User: The target is the addiction module toxin RelE from Candidatus Pacearchaeota.

Target sequence: MEIKEAKELLEKYSKEDFEFGKLEKYLLNRIKATKEEVVEDLFSLKNLKFVEKQRVNKELRYALFYVYSKRKGRVYIITIRDRLRVITAYPLGRKTLSKYNKKRFKNLEIQ

Starting minibinder: SKEELAEIVFEILEKLGEELAKGGEHVPETIMKVVDSVDYLAEKVNDVEIVRKVIRKFLELLEKAGVDPEVIEVISGHFEGILFEYFDESIEQ

The predicted pose of the binder on its target:
């Protein structure tokens, strides 16, 4: 999914449109974050670098890949219903982060 | 063998699935153990089909056991992440 398309989709939602469900505490603990930090990430889209669409039981999900530095990133798994539901979140894996960093440096010469 | 490791990991997952079916205060911790077990399997075997098969079988087990759909939803999200991280693949491939 192109990053521009993903941002256009997500820009429709205000901070009040995000919901976390009954496993909110698990999500926040997994990424060592406050709810406010997560909402700011999802609202601002500042560090969103790429998005993967997933189809699970006829429902579209989006994996939102955030990169904050060469060594830190997050993944938010969301779905869009009436509100933007945050399904889960976890630290961006080292293999994925490494691939992104290598591609980014090569793509700086191309982009 | 890769198949023997997958069987051992699945036995662990079955016990964790029983705990998830009970519900309660330990559900978050149990989710972490499930995710860690599958992450370990993916790391140790370089075979997406073995990992995918274990994942699918376990998700089916959770559904049949009547585990809270929201818990299953969270777990499947982590499993997609593991397949992407190690193999650049998805559960449904």
């Amino acid at each position: 999914m192109e990053i521009k398309e993903a941002k256009e989709l997500l820009e429709k939602y205000s901070k009040e449109d995000f919901e976390f469900g009954k496993l909110e505490k698990y999500l926040l603990n997994r990424i060592k974050a406050t709810k406010e930090e997560v909402v700011e990430d999802l609202f601002s889209l500042k560090n969103l670098k790429f998005v993967e669409k997933q189809r699970v039981n006829k429902e579209l999900r989006y994996a939102l890949f955030y990169v904050y530095s060469k060594r830190k990133g997050r993944v938010y798994i969301i779905t869009i219903r009436d509100r933007l539901r945050v399904i889960t979140a976890y630290p961006l894996g080292r293999k994925t982060l490494s691939k992104y960093n290598k591609k980014r440096f090569k793509n700086l010469e191309i982009q | 063998s890769k198949e023997e490791l997958a069987e051992i990991v699945f036995e662990i997952l079955e016990k964790l699935g029983e705990e998830l079916a009970k519900g309660g205060e330990h559900v978050p911790e149990t989710i972490m153990k499930v995710v860690d077990s599958v992450d370990y399997l993916a790391e140790k075997v370089n075979d997406v089909e073995i990992v995918r098969k274990v994942i699918r079988k376990f998700l089916e087990l959770l559904e049949k056991a009547g585990v809270d759909p929201e818990v299953i939803e969270v777990i499947s999200g982590h499993f997609e992440g593991i397949l992407f991280e190690y193999f650049d693949e998805s559960i449904e491939q």

Advisor: All structures and outcomes here are computed, so better and worse refer to predictions and not to measured affinities.

User: The first mutant changes the binder's Glu80 to Arg and Glu92 to Asp. Helical Glu80 rests against target Gln54, while loop residue Glu92 grazes target Arg55, Val56 and Asn57. What happens?

Advisor: It is predicted to bind worse than the starting design, which remains the baseline. Arg80 only brushes target Val56, and Asp92 lies near target Glu52. Repulsion between those acids may contribute, but neither substitution is isolated.

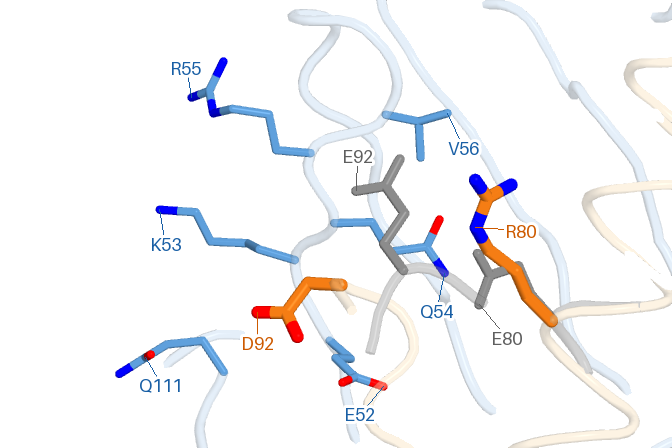
Glu80 to Arg and Glu92 to Asp near target Glu52, Gln54 and Val56, with the old binder overlaid on the new pose (old side chains gray, new orange, target blue). These views use one predicted model apiece and draw its polar contacts as dashes; the text counts only contacts that most of the models share.

User: What about Glu80 to Asp alone, next to target Gln54?

Advisor: Computed binding goes down. Aspartate keeps the charge but hardly reaches Gln54, suggesting that length matters here.

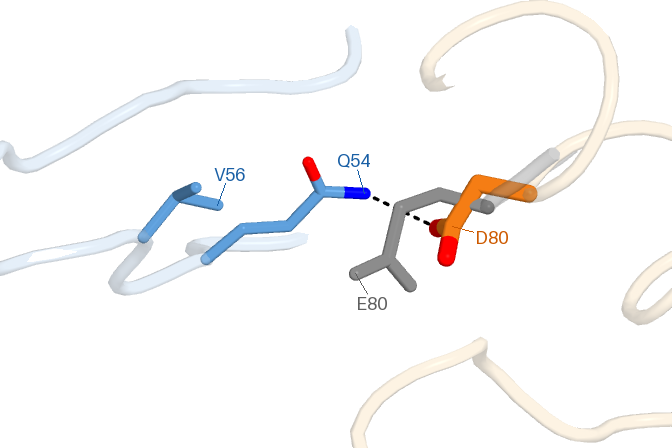
Glu80 to Asp, with target Gln54 and Val56.

User: Next are Ser76 to Thr and Phe84 to Tyr, both in the binder's fourth helix. Ser76 hydrogen-bonds to target Arg61, and Phe84 lies against target Phe50, Glu52 and Phe65.

Advisor: The pair ranks lower. Thr76 loses the hydrogen bond, and Tyr84 keeps Glu52 and Phe65 but leaves Phe50. Either change could be responsible.

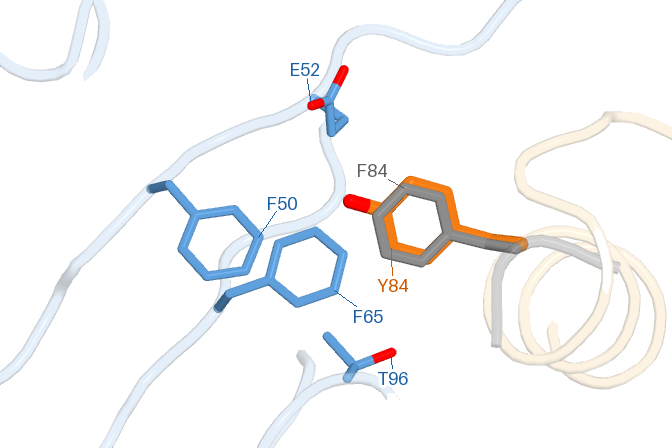
Phe84 to Tyr, with target Phe50, Glu52 and Phe65.

User: And Glu70 to Tyr? In that same helix, Glu70 touches target Lys22, hydrogen-bonds to its backbone and forms a salt bridge with target Arg85.

Advisor: This is predicted to bind far worse. Tyrosine keeps the backbone bond and lies along target Gly21, Lys22 and Leu23, but cannot make the salt bridge. Binder Glu73 also loses its bridge to target Arg81. The added packing apparently cannot replace charge pairing.

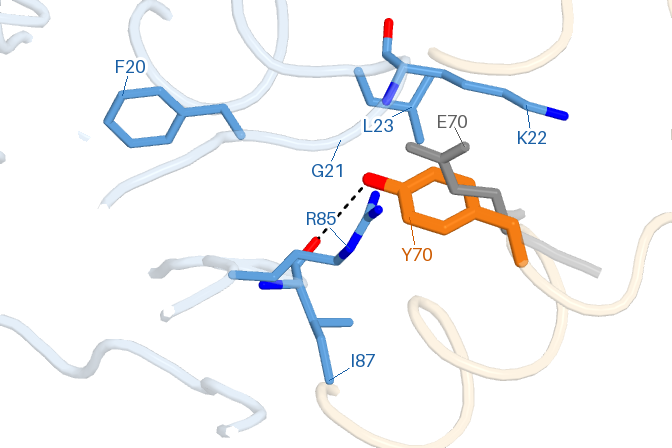
Glu70 to Tyr, with target Lys22, Leu23 and Arg85.

User: How does Gly77 to Thr fare? This helical glycine only skims the target's Arg61, Ile77, Thr88 and Tyr90.

Advisor: It ranks lower. Threonine hydrogen-bonds to target Arg61 and presses on target Ile77, Ile87 and Thr88, while binder Ser76 and Glu80 lose contacts. Its branched side chain may crowd the spot where the helix meets the target's strands.

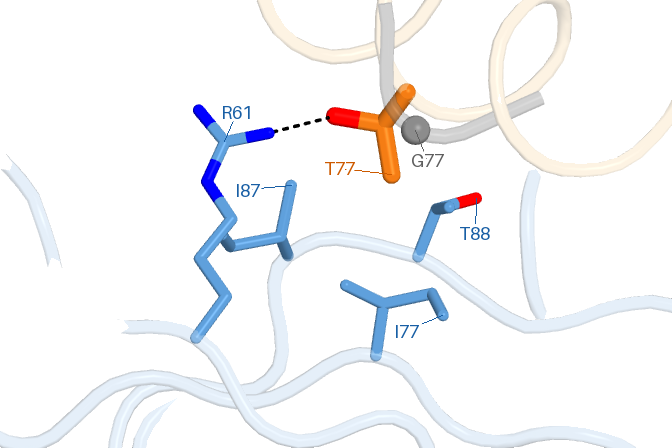
Gly77 to Thr, with target Arg61, Ile77, Ile87 and Thr88.

User: Now Glu85 to Tyr. Binder Glu85 touches target Gly93 and Lys95, and hydrogen-bonds to the backbone of Arg94, Lys95 and Thr96 and to the Thr96 side chain.

Advisor: Computed binding drops sharply. Tyr85 lies against target Thr96, Lys99 and Tyr100 and makes a backbone bond to Lys99, but the original network is gone. Glutamate probably caps the start of that target helix, where exposed backbone NH groups favor a negative charge.

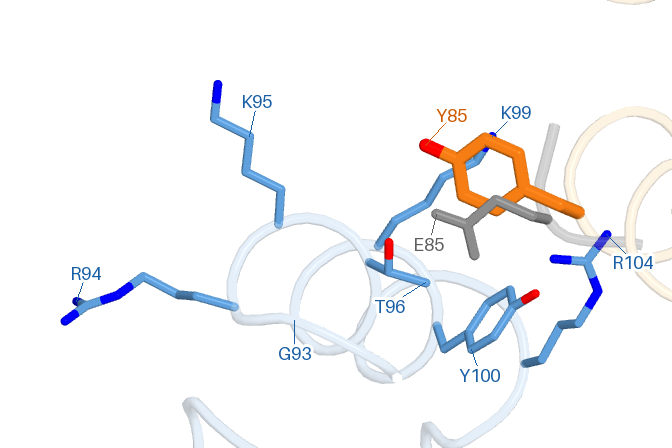
Glu85 to Tyr, with target Arg94, Lys95, Thr96 and Lys99.

User: What about Gly77 to Ala, at the glycine that skims the target's strands?

Advisor: It is predicted to bind better and becomes the baseline. The methyl group settles against target Ile77 with no other contact changes. It likely fills a gap too tight for threonine, and alanine also suits a helix better than glycine.

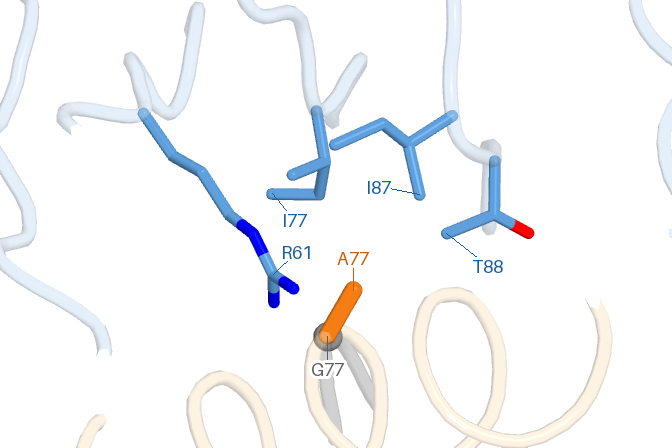
Gly77 to Ala, with target Ile77 and Thr88.

User: With Ala77 in place, what does Asp88 to Glu do? This binder loop residue has no lasting contact with the target.

Advisor: Computed binding goes up, so Glu88 joins the baseline. It forms a salt bridge with target Lys99, touches Phe105 and Lys106, and hydrogen-bonds to the Lys106 backbone. The extra methylene seems to bring the charge within reach.

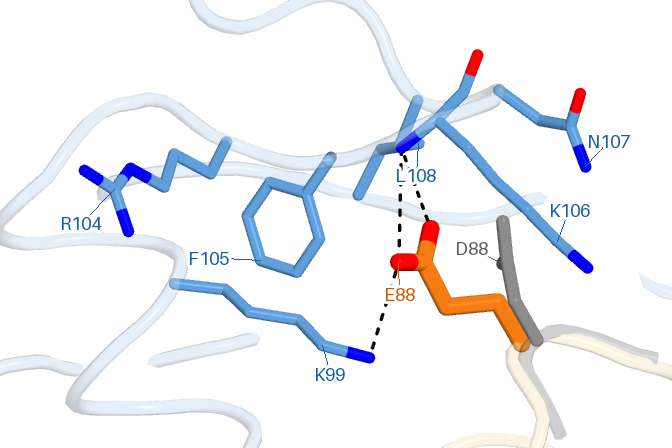
Asp88 to Glu, with target Lys99, Phe105 and Lys106.

User: Consider Glu70 to Leu with Gly81 to Tyr. Glu70 holds target Lys22 and Arg85, while helical Gly81 grazes target Tyr90.

Advisor: This mutant ranks much lower. Tyr81 reaches target Phe65, Val75, Tyr90 and Leu92 and bonds to the Gly93 backbone, but Leu70 makes no stable contact. Losing Glu70 fits the earlier result, though the bulk of Tyr81 could also hurt.

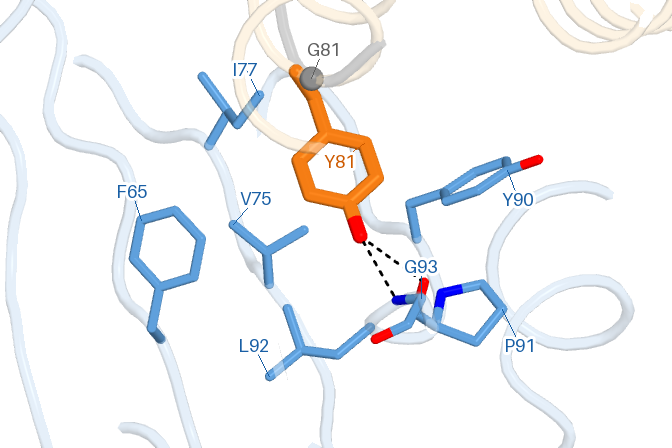
Gly81 to Tyr, with target Phe65, Val75, Tyr90 and Leu92.

User: How does Glu80 to Asp do on this baseline, where Glu80 still leans on target Gln54?

Advisor: It again ranks lower. Asp80 has no steady partner, and binder Ser76 loses its bond to target Arg61. The side chain is probably too short.

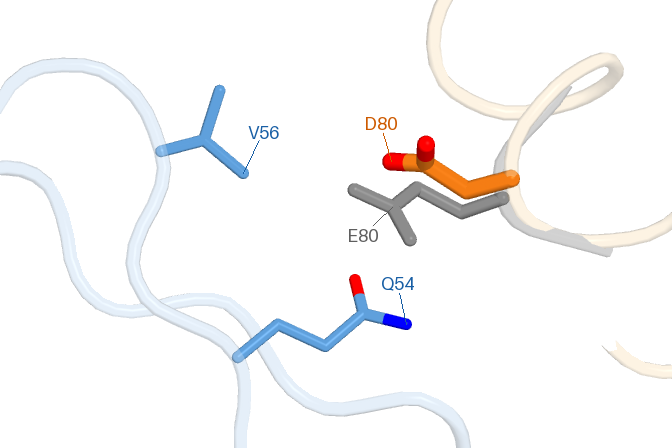
Glu80 to Asp, with target Gln54 and Val56.

User: What of Ala77 to Pro with Phe84 to Asn? Ala77 touches target Ile77, and Phe84 now contacts target Glu52, Phe65, Thr96 and Phe105.

Advisor: Together they are predicted to bind worse. Pro77 touches target Ile77 and Thr88, Asn84 has just a backbone bond to target Lys99, and binder His78 loses its hydrogen bonds. Proline may distort the helix, and asparagine gives up aromatic packing, so both are suspects.

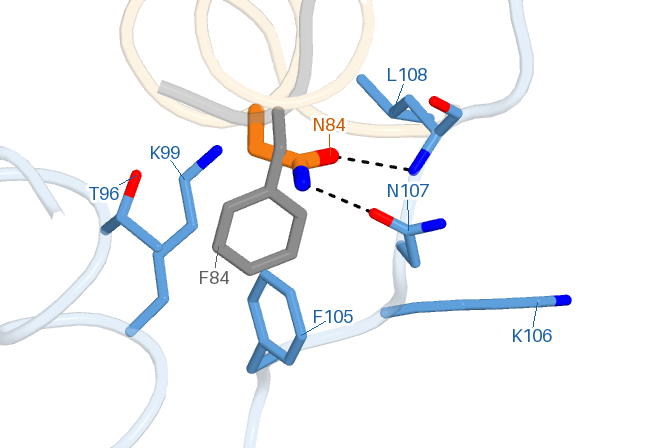
Phe84 to Asn, with target Thr96, Lys99 and Phe105 and the old binder overlaid on the new pose.

User: And Phe84 to Val with Glu85 to Gln? Phe84 sits by target Phe65 and Phe105, and Glu85 bonds to the start of the target helix at Arg94.

Advisor: Computed binding falls a long way. Both new residues make only glancing contacts, and binder Glu88 loses target Phe105 and Lys106. Neutral glutamine fails to keep the network, hinting that charge matters, but the missing ring may share the blame.

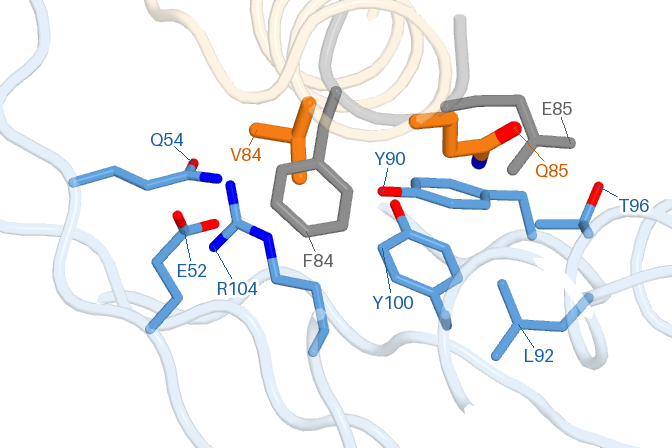
Phe84 to Val and Glu85 to Gln, with target Glu52, Tyr90 and Thr96.

User: Next come Ile31 to Val and Glu70 to Val. Ile31, in the binder's second helix, rests on target Leu23 and Tyr26, while Glu70 engages target Lys22 and Arg85.

Advisor: The mutant is predicted to bind much worse. Val31 loses touch with the target, and Val70 only brushes Lys22. Hydrophobic packing and a salt bridge vanish together, so their costs cannot be separated.

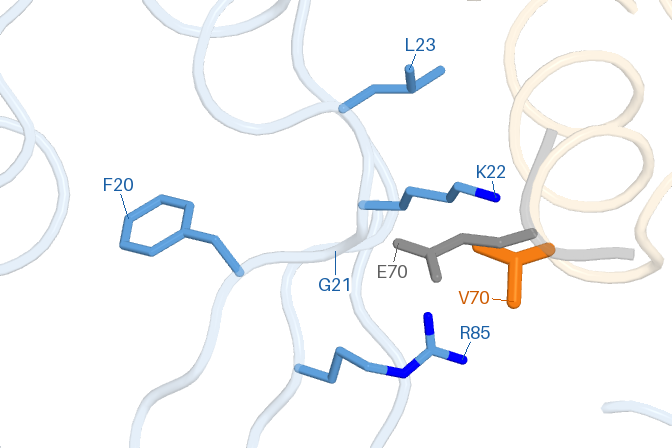
Glu70 to Val, with target Lys22 and Arg85.

User: What about Glu73 to His with Phe84 to Ile? Helical Glu73 pairs with target Arg81 and touches Ile87, but lies near the like-charged Glu59. Phe84 contacts target Glu52, Phe65, Thr96 and Phe105.

Advisor: This ranks lower. His73 keeps Ile87 and makes a backbone bond to target Arg61, while Ile84 retains only Phe105. Any relief from repulsion seems outweighed by the lost salt bridge, the reduced packing or both.

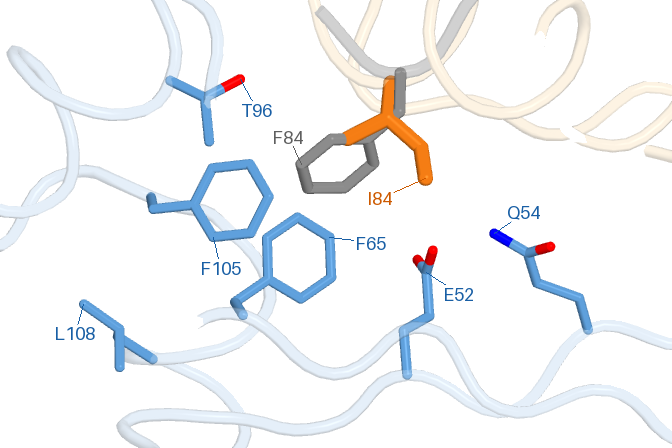
Phe84 to Ile, with target Glu52, Phe65, Thr96 and Phe105.

User: Now Ser76 to Tyr with His78 to Glu. Ser76 bonds to target Arg61. Helical His78 hydrogen-bonds to target Tyr26 and Thr88 and also touches Arg30 and Tyr90.

Advisor: Computed binding goes up, and both substitutions enter the baseline. Tyr76 lies on target Val56. Glu78 keeps Tyr26 and Tyr90 and forms a salt bridge with Arg30, while binder Glu73 gains one with target Arg61. The new packing and charge pairs could each help, and neither substitution can take sole credit.

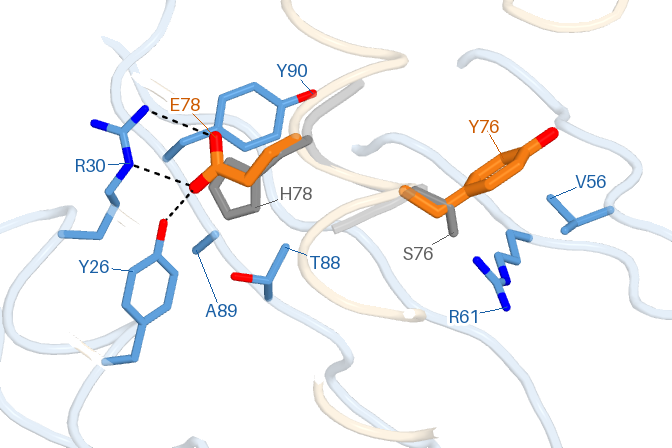
Ser76 to Tyr and His78 to Glu, with target Tyr26, Arg30, Val56 and Arg61.

User: What does Pro28 to Ile do? Pro28, in the binder's second helix, rests on target Tyr26.

Advisor: It ranks about level, so the baseline keeps proline. Isoleucine retains Tyr26 and adds target Lys25, suggesting that either nonpolar side chain serves.

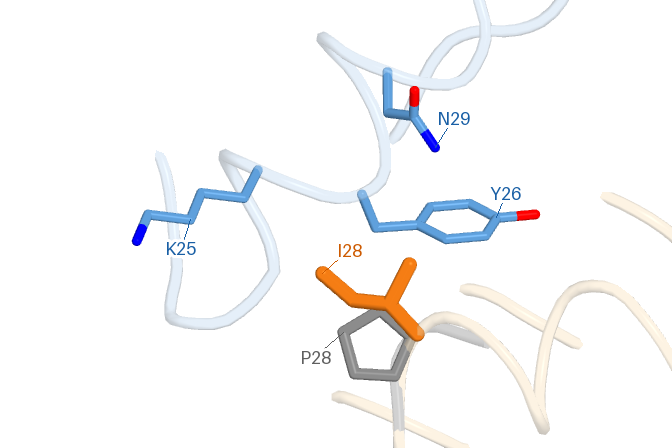
Pro28 to Ile, with target Lys25 and Tyr26.

User: And Glu78 to Leu, at the residue that engages target Tyr26, Arg30 and Tyr90?

Advisor: It is predicted to bind worse. Leucine fits against target Arg30, Thr88 and Tyr90 but offers neither the hydrogen bond nor the salt bridge. This site appears to prefer a polar partner.

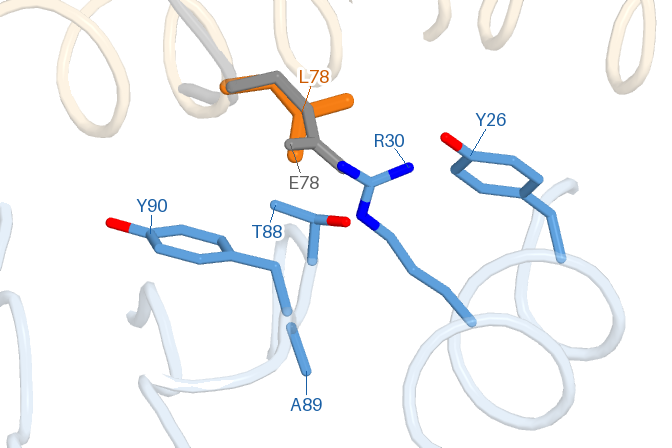
Glu78 to Leu, with target Tyr26, Arg30 and Tyr90.

User: How about Glu80 to Arg on its own? Glu80 now only grazes target Gln54.

Advisor: Computed binding is essentially unchanged, and Glu80 stays. Arginine touches Gln54 and pairs with target Glu52, but binder Phe84 loses that same residue, so the effects may cancel. Given the aspartate results, length seems to count more than charge.

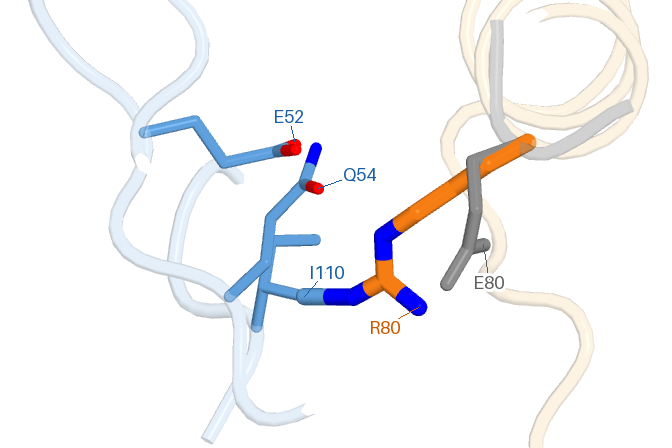
Glu80 to Arg, with target Glu52 and Gln54.

User: What does Glu70 to Tyr do on this baseline, with Glu70 still holding target Lys22 and Arg85?

Advisor: Once more it ranks far lower. Tyrosine covers target Gly21, Lys22 and Leu23 and keeps the backbone bond, but the Arg85 bridge disappears and binder Ile31 loses target Leu23 and Tyr26. The gains elsewhere apparently cannot offset this.

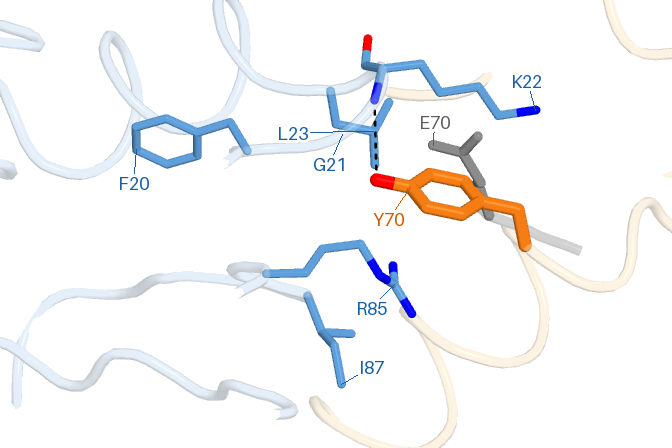
Glu70 to Tyr, with target Lys22, Leu23 and Arg85.

User: Which design is best overall, and what does this target want?

Advisor: The best carries Ser76 to Tyr, Gly77 to Ala, His78 to Glu and Asp88 to Glu. It is predicted to bind far better than the start, with a confidently modelled interface.

Final sequence: SKEELAEIVFEILEKLGEELAKGGEHVPETIMKVVDSVDYLAEKVNDVEIVRKVIRKFLELLEKAGVDPEVIEVIYAEFEGILFEYFEESIEQ

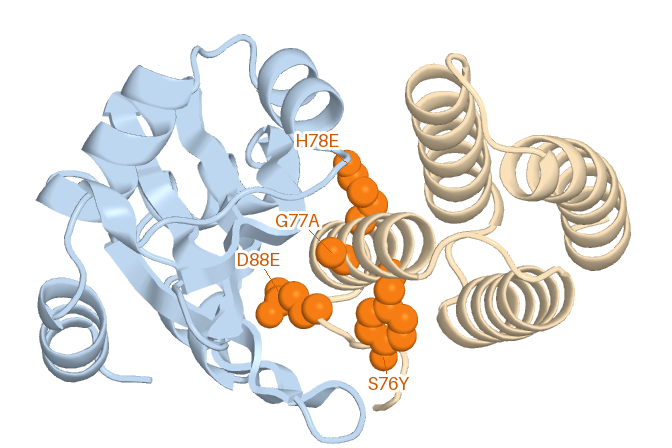
The final complex, with the target pale blue, the binder pale orange and the side chains that differ from the start as orange spheres.

The predictions favor well-placed glutamates along the binder's fourth helix and the loop after it. Glu70 pairs with target Arg85, and Glu85 caps the target helix beginning at Arg94. Every mutant replacing either ranks far lower. Glu78 suits target Tyr26 and Arg30, and Glu88 reaches target Lys99.

Among these charges, the predictions favor a small alanine at binder position 77 and a long side chain at 80. They also support keeping Phe84 against target Phe65, Ile31 against target Leu23 and Tyr26, Glu73 by target Arg61 and Arg81, and Tyr76 on target Val56, though these positions change only in paired substitutions. They disfavor threonine at 77, the shorter aspartate at 80 or 88, and trading the key glutamates for hydrophobic or aromatic residues, even when that adds packing.